# Side-chain replacements in a minibinder against 40S ribosomal protein S20

The target is 40S ribosomal protein S20 from Microsporidia.

Target sequence: MDVEMKKQDIDVASTMETMKVCIDMASLEEKQINKVCREFYEYGKTFIDDLQRETVLPKKVESITTLRNPSGQGTKKWSRYKMIVHLRNFYLEATHQQLEKVVQFLRNFPHVEINLSIQN

Starting binder: QHSPKILEIDFSRASEENLRQFEELEKEVKNMPALRPLINFLLREYLEAVEKGKFFYIRITIINQ

The predicted pose of the binder on its target:
Amino acid sequence: MDVEMKKQDIDVASTMETMKVCIDMASLEEKQINKVCREFYEYGKTFIDDLQRETVLPKKVESITTLRNPSGQGTKKWSRYKMIVHLRNFYLEATHQQLEKVVQFLRNFPHVEINLSIQN
Amino acid sequence: QHSPKILEIDFSRASEENLRQFEELEKEVKNMPALRPLINFLLREYLEAVEKGKFFYIRITIINQ
């Protein structure tokens, strides 16, 4: 009886504790990242208390320079490709059960890279 | 200086590093009972992704602070 009650108490305490979570989102497609943020906010506010809208971070411009003709015959030509990376951040506090729902929701969005950091 | 990472799982591909981290953490999870359900969830999600070959662009990091 004591062992069973002690185990149940530990399990309940573990599921009620909240953790600080930062969600960083990055995408080359502004419409896609805006869609993810809107849908996540609408979904998350139904089960996460006081969920705030995302913070819009400054864009990053990334350049990639490559040789178009690497063989060396003729004139070497360089190609430069510029990409604009859109960045968003959510900060929230959630239990492990709430985090499971967050992860399962966020896996449904291709074209958006998600980095989720959980502070213990 | 930052606190050490407890776990960092890349869900975008199969990775030997992911498995190494789960194996190391199995030895210490008894010392972190609040994290046990989350760690078990992440392991289940990773193993399912590997089995089905269906990955997604999420990286999940647990930091001890």

All structures and outcomes here are computed predictions, and none has been confirmed by experiment.

## 1. F41T and F56Y

Could F41T with F56Y boost the binder's affinity for the target? No, predicted binding falls far below that of the starting design, which remains the reference, meaning the best design so far.

Phe41, in the binder's second helix, lies against target Glu100, Val103 and Gln104. The smaller threonine hydrogen-bonds to Glu100 but reaches neither of the others. At loop position 56, tyrosine rests on target Arg107 as phenylalanine does. Elsewhere, binder Glu45 gains a hydrogen bond to target Gln104, while binder Ile58 loses touch with target Leu106 and Arg107. The new hydrogen bonds apparently cannot repay the lost packing, though this variant does not separate the two replacements.

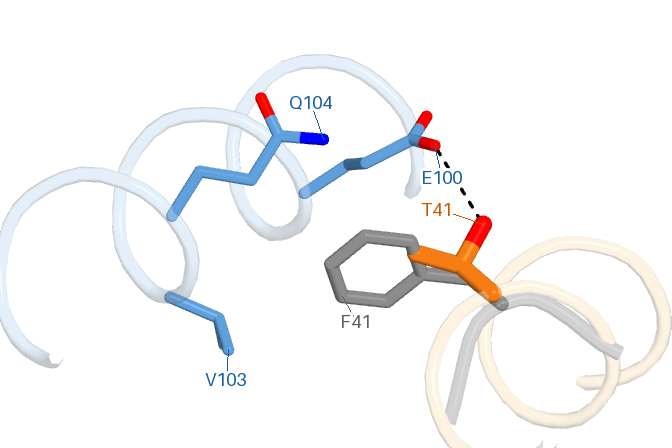
F41T beside target Glu100, Val103 and Gln104, with the old side chain in gray, the new one in orange and target residues in blue. Here and below, any dashes link polar atoms that lie close in one sampled model; some don't hold up in repeat predictions, and the text doesn't count them.

## 2. I63P

How does I63P affect the thermodynamic favourability of binding? It is predicted to go down sharply.

Ile63, in the binder's second strand, makes backbone hydrogen bonds with target Ile118 and Asn120. Proline touches target Ile118 and Gln119 but makes neither bond, and binder Gln65 loses its contact with Gln119. With no amide hydrogen and a constrained backbone, proline probably disrupts this end of the strand pairing.

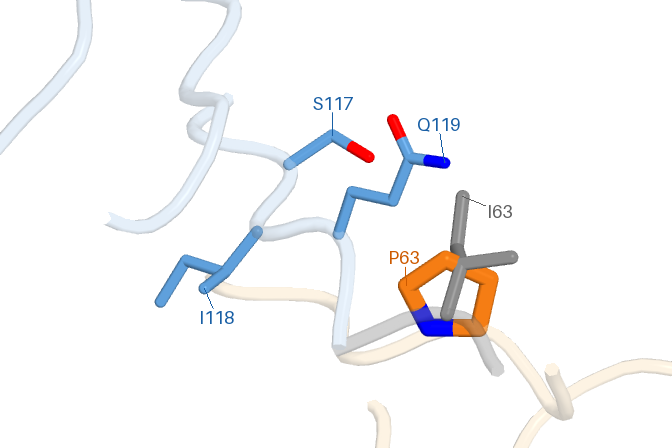
I63P with target Ser117, Ile118 and Gln119.

## 3. F41I

Would you expect F41I to help this binder engage the target? No, it is predicted to hinder engagement severely.

The variant cannot be placed reliably on the target, so its contacts are unknown. Isoleucine is hydrophobic, but its shorter, branched shape may fail to cover target Glu100, Val103 and Gln104 as the broad phenylalanine ring does.

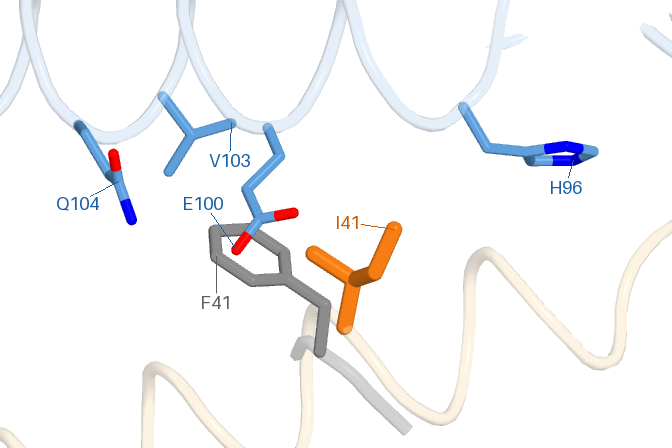
F41I with target His96, Glu100, Val103 and Gln104.

## 4. I58D

Could I58D strengthen the binder's hold on the target? No, binding is expected to be far weaker.

Ile58, on the binder's second strand, nestles against target Leu106, Arg107 and Ile114. No dependable bound structure emerges with aspartate. Although an arginine is nearby, putting a charge into this largely nonpolar patch probably costs more than any attraction returns.

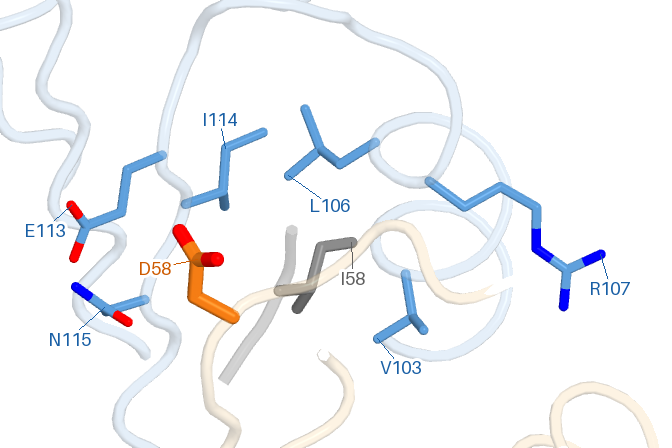
I58D among target residues including Val103, Leu106, Arg107 and Ile114.

## 5. R44I and I58M

What do R44I and I58M together do to the favourability of binding? It goes up in the prediction, and this variant becomes the reference.

Binder Met58 keeps the contacts with target Leu106, Arg107 and Ile114, while helix position 44 has no lasting target contact before or after. Binder Tyr57 gains packing against target Val112 and Glu113, and binder Glu45 gains a hydrogen bond to target Gln104. A flexible methionine may fit the nonpolar patch better, but neither replacement can be credited alone.

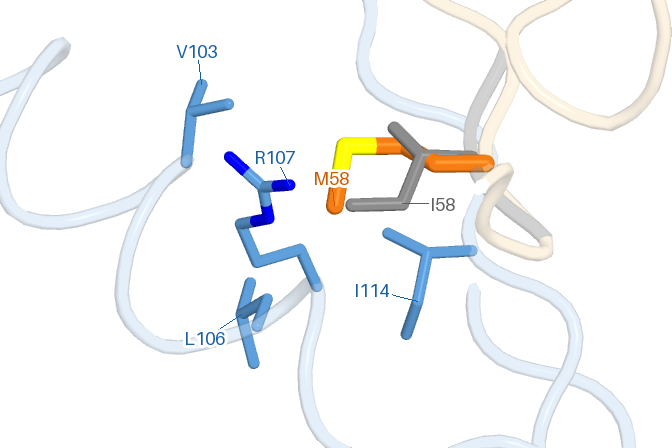
I58M with target Val103, Leu106, Arg107 and Ile114.

## 6. Y57P

Would you expect Y57P to help the binder engage? Yes, modelled engagement improves, and Pro57 is carried into the reference.

This binder loop residue sits just before the second strand. Proline trades tyrosine's contacts with target Val112 and Glu113 for one with Pro110, and keeps the backbone hydrogen bond to target Ile114. Proline can still accept such a bond through its carbonyl, and its rigidity may steady the entry into the strand.

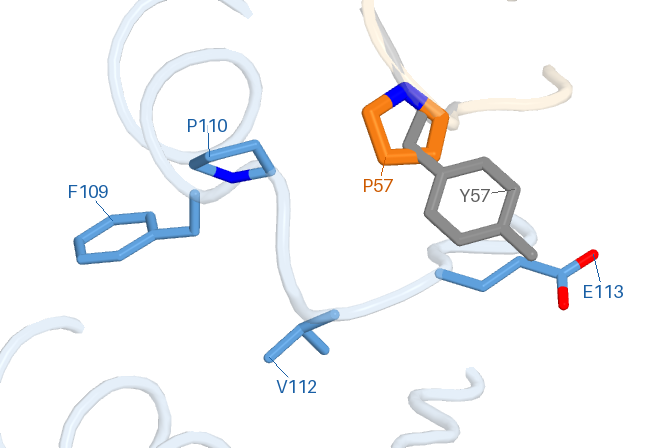
Y57P with target Phe109, Pro110, Val112 and Glu113.

## 7. R59E and I63L

Could R59E with I63L boost affinity? No, predicted binding drops steeply.

In the reference, the backbone of binder Arg59 pairs with target Ile114 and Leu116, and that of binder Ile63 with target Ile118. The variant gives no trustworthy pose for comparison. Glutamate might be repelled by target Glu113, and leucine favours strands less than isoleucine does, but either replacement or both could be responsible.

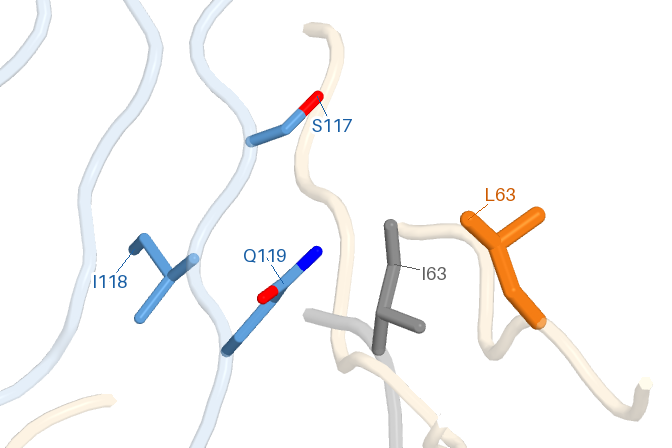
I63L laid onto the reference pose, with target Ser117, Ile118 and Gln119.

## 8. I39T

How is the favourability of binding affected by I39T? It is computed to fall a long way.

Neither residue at this position in the binder's second helix keeps a contact with the target, yet the binder shifts its position. Direct contacts do not explain the loss. Ile39 may support the binder's own fold in a way that the smaller, more polar threonine cannot.

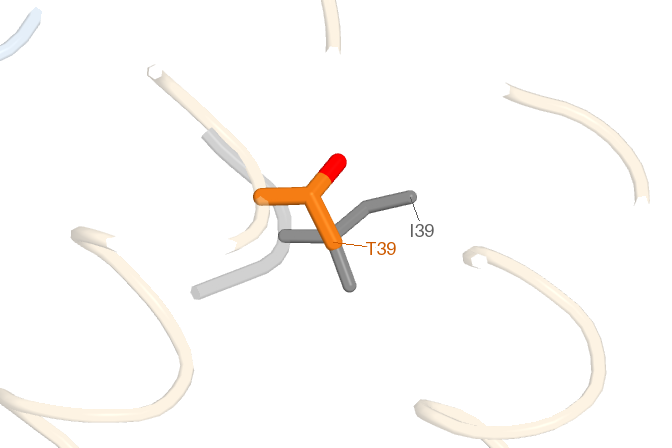
I39T, with no target residue near enough to be drawn.

## 9. T61M and I62F

Should T61M with I62F help the binder engage the target? No, predicted engagement is about the same, and the reference stands.

On the binder's second strand, Met61 keeps the backbone bonds to target Leu116 and Ile118 and adds contact with Ser117. Phe62 rests on target Ile118 as isoleucine does. Binder Met32 now reaches target Asn120, and binder Met58 reaches target Val103 and Leu116. However, binder Leu38 and Ile60 part from target Ile118 and Val103, respectively, so gains and losses may cancel.

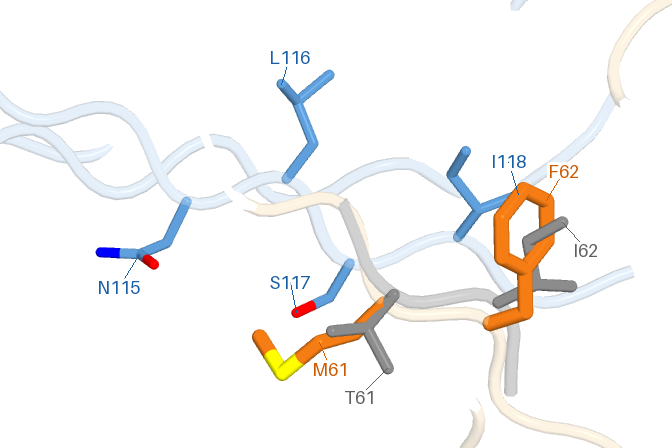
T61M and I62F with target Asn115, Leu116, Ser117 and Ile118.

## 10. R59V

Could R59V tighten binding? No, computed binding stays level, and Arg59 is retained.

Valine suits a strand and preserves the backbone hydrogen bonds with target Ile114 and Leu116. Arginine therefore seems dispensable, suggesting that the drop in variant 7 arises from the added glutamate, from Leu63 or from both.

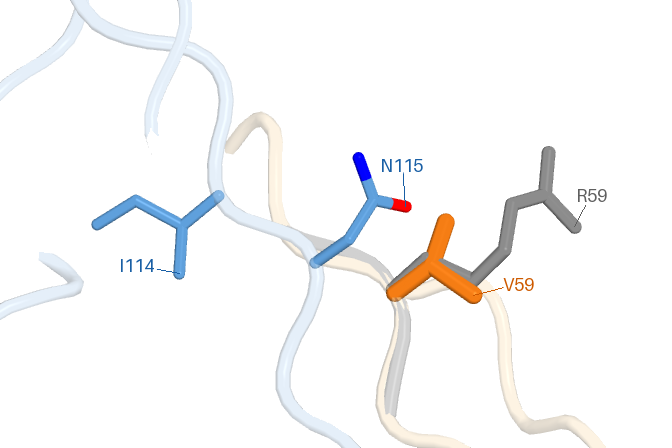
R59V with target Ile114 and Asn115.

## 11. P57I

How does P57I change the favourability of binding? It is predicted to go down, so Pro57 stays.

Isoleucine keeps the backbone bond to target Ile114 but leans on target Glu113 instead of Pro110. Tyrosine also lacks the Pro110 contact, so proline's advantage over both plausibly comes from that packing, from a stiffer loop or from the two together.

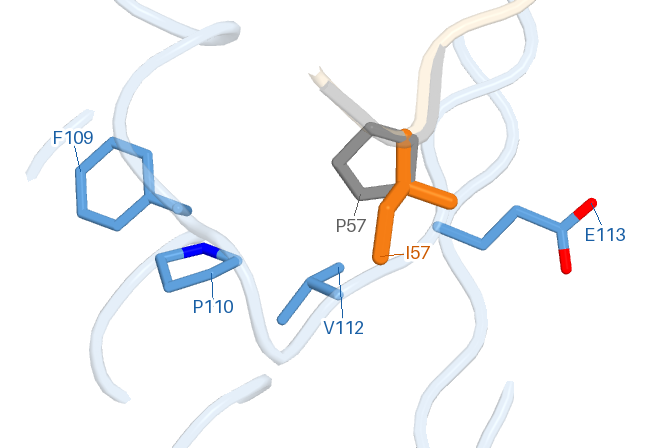
P57I with target Phe109, Pro110, Val112 and Glu113.

## 12. F56V and I60K

Would you expect F56V with I60K to aid engagement? No, the pair is predicted to hinder it greatly.

In the reference, binder Phe56 lies against target Arg107, and binder Ile60 against target Val103 and Leu116. The variant's placement is too uncertain to read contacts from. A charged lysine facing two hydrophobic residues is a plausible cause, although its effect cannot be separated from that of F56V.

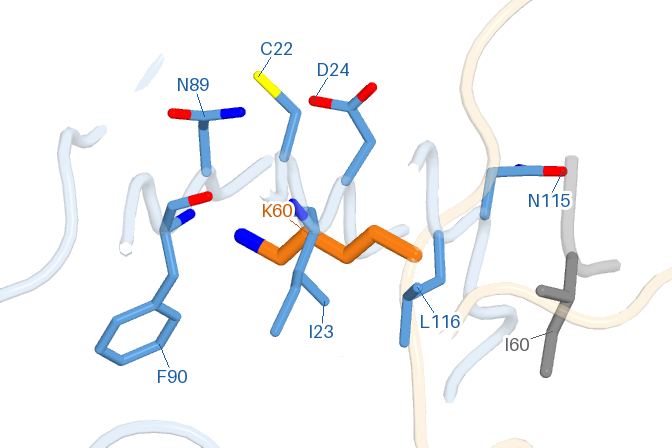
I60K laid onto the reference pose, with target residues including Ile23, Phe90, Asn115 and Leu116.

## 13. F56S

Could F56S raise affinity for the target? No, modelled binding holds about level, and the reference keeps Phe56.

Serine still touches target Arg107 and adds a hydrogen bond to it. Binder Phe11 also meets that arginine, binder Lys54 bonds to it through the backbone, and binder Met58 reaches target Val103. These additions may make up for the missing ring.

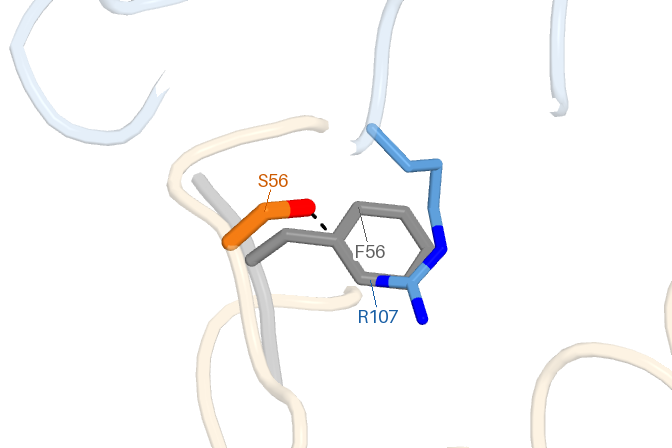
F56S with target Arg107.

## 14. N64V

What happens to the favourability of binding with N64V? It is predicted to rise, and Val64 joins the reference.

Position 64, at the end of the binder's second strand, has no persistent target contact with either side chain. The gains appear elsewhere: binder Leu35 meets target Met19, and binder Met58 meets target Val103 and Leu116. Valine favours strands more than asparagine does, so it may help indirectly by steadying the segment that pairs with the target.

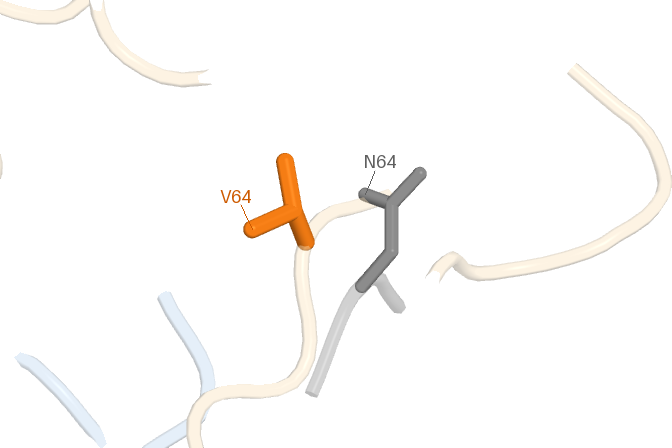
N64V, with no target residue close enough to show.

## 15. I62W

Would I62W help the binder engage its target? No, it is expected to hinder engagement, and Ile62 stays.

Tryptophan still touches target Ile118, and binder Met32 gains contact with target Asn120. But binder Leu35, Leu38 and Met58 lose target Asn120, Ile118 and Leu116, respectively. The bulky ring may push neighbouring surfaces apart. The smaller phenylalanine, tolerated alongside T61M, also comes with loss of the Leu38 contact, so that loss alone is unlikely to explain the decline.

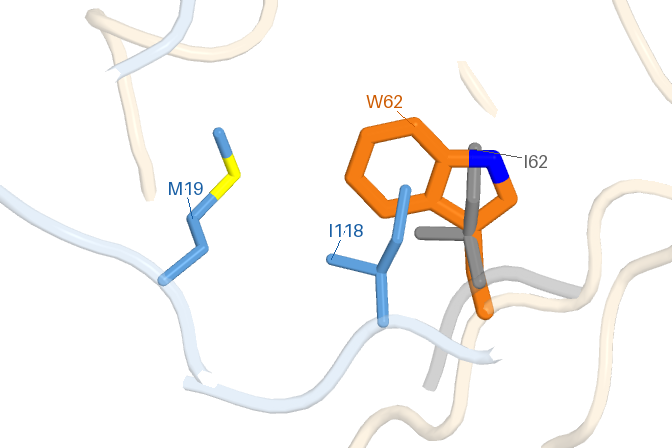
I62W with target Met19 and Ile118.

## 16. F56T

Could F56T boost binding? No, the prediction stays about level, and the reference is unchanged.

Threonine remains against target Arg107. As with serine, binder Phe11 and the backbone of binder Lys54 gain contacts with that arginine, and here binder Glu45 also hydrogen-bonds to target Gln104. Neighbours again seem to compensate for a small polar side chain.

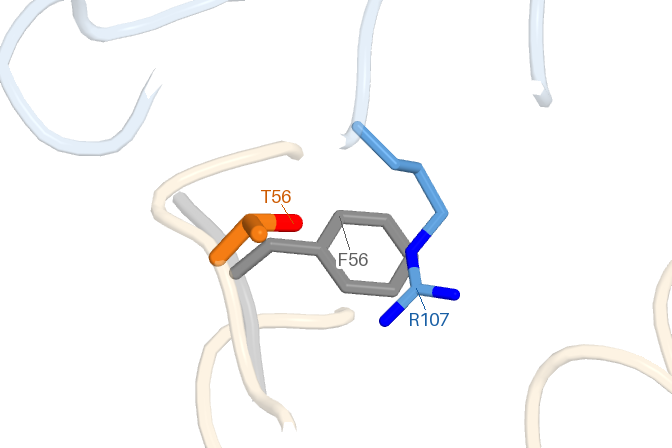
F56T with target Arg107.

## 17. K54W and T61Q

How do K54W and T61Q affect the favourability of binding? It is essentially unaffected in the prediction, and neither is kept.

Binder loop position 54 only grazes target Arg107, whether as lysine or tryptophan. Binder Gln61 preserves the backbone bonds with target Leu116 and Ile118 and adds a hydrogen bond to Ser117. That bond may bring little because both partners could otherwise bond to water.

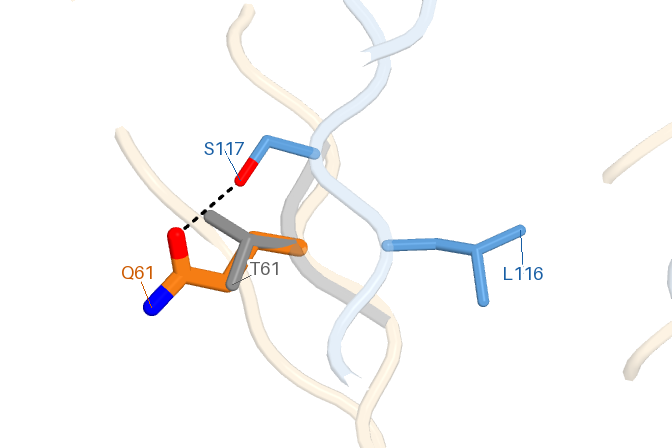
T61Q with target Leu116 and Ser117.

## 18. R13K

Would you expect R13K to improve engagement? No, modelled engagement seems unaffected, so Arg13 remains.

Neither side chain in this binder loop makes sustained contact with the target. The replacement also preserves the positive charge, which probably leaves little for the interface to respond to.

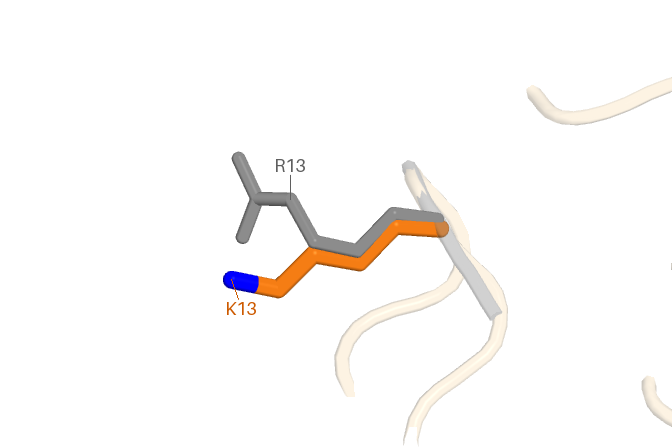
R13K, with no target residue within drawing range.

## 19. F56Y

Could F56Y on its own increase affinity? No, predicted binding is much the same, and Phe56 is retained.

Tyrosine lies against target Arg107 just as phenylalanine does, and its hydroxyl adds no new interaction. This points to F41T as the likely source of the loss in variant 1, although the reference has changed since then.

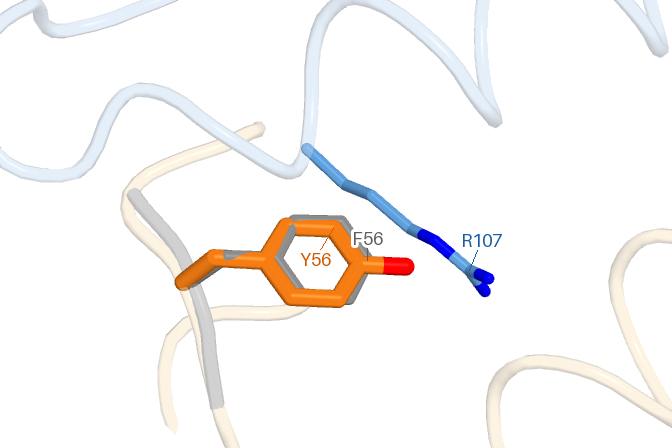
F56Y with target Arg107.

## The final design and what the target favours

The best design overall is variant 14, which carries R44I, Y57P, I58M and N64V. It is predicted to bind far better than the starting design, and its interface is modelled with confidence.

Final binder: QHSPKILEIDFSRASEENLRQFEELEKEVKNMPALRPLINFLLIEYLEAVEKGKFFPMRITIIVQ

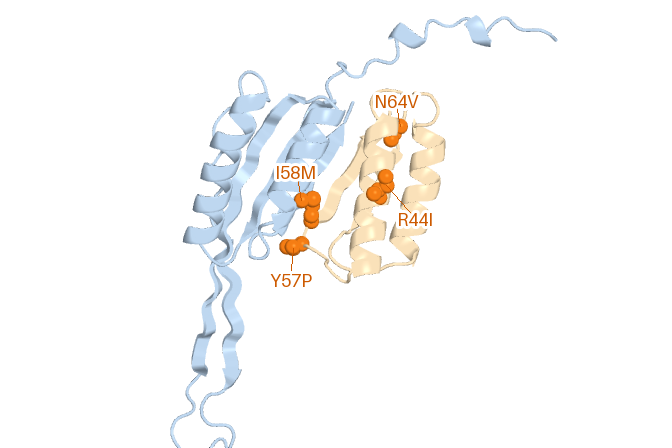
The whole final complex, with the target in pale blue, the binder in pale orange and side chains that differ from the start as orange spheres.

The predictions favour a binder that pairs a strand with the target's, using backbone hydrogen bonds from binder positions 57, 59, 61 and 63 to target Ile114, Leu116 and Ile118. Proline is favoured at 57, just before the strand, and valine at 64, at its far end. Between the bonded positions, Met58, Ile60 and Ile62 supply medium-sized hydrophobic side chains that cover target Val103, Leu106, Ile114, Leu116 and Ile118.

On the binder's second helix, the predictions favour the aromatic Phe41 against target Glu100, Val103 and Gln104, and the hydrophobic Ile39 despite its lack of direct contact. Binder Leu35, Pro37 and Leu38 extend the packing, and binder Glu45 forms a salt bridge with target Arg107, though no variant tests these four.

Other binder positions allow more freedom. Position 56 accepts phenylalanine, tyrosine, serine or threonine beside target Arg107, and position 61 tolerates methionine or glutamine in the pairs tried. Arg59 forms a salt bridge with target Glu113 in the final model, yet valine does about as well in an earlier reference.

The predictions argue against proline at binder position 63, aspartate at 58, tryptophan at 62, threonine at 39 and smaller branched side chains at 41. Lysine at 60 and glutamate at 59 also deserve caution, although each appears only alongside another replacement.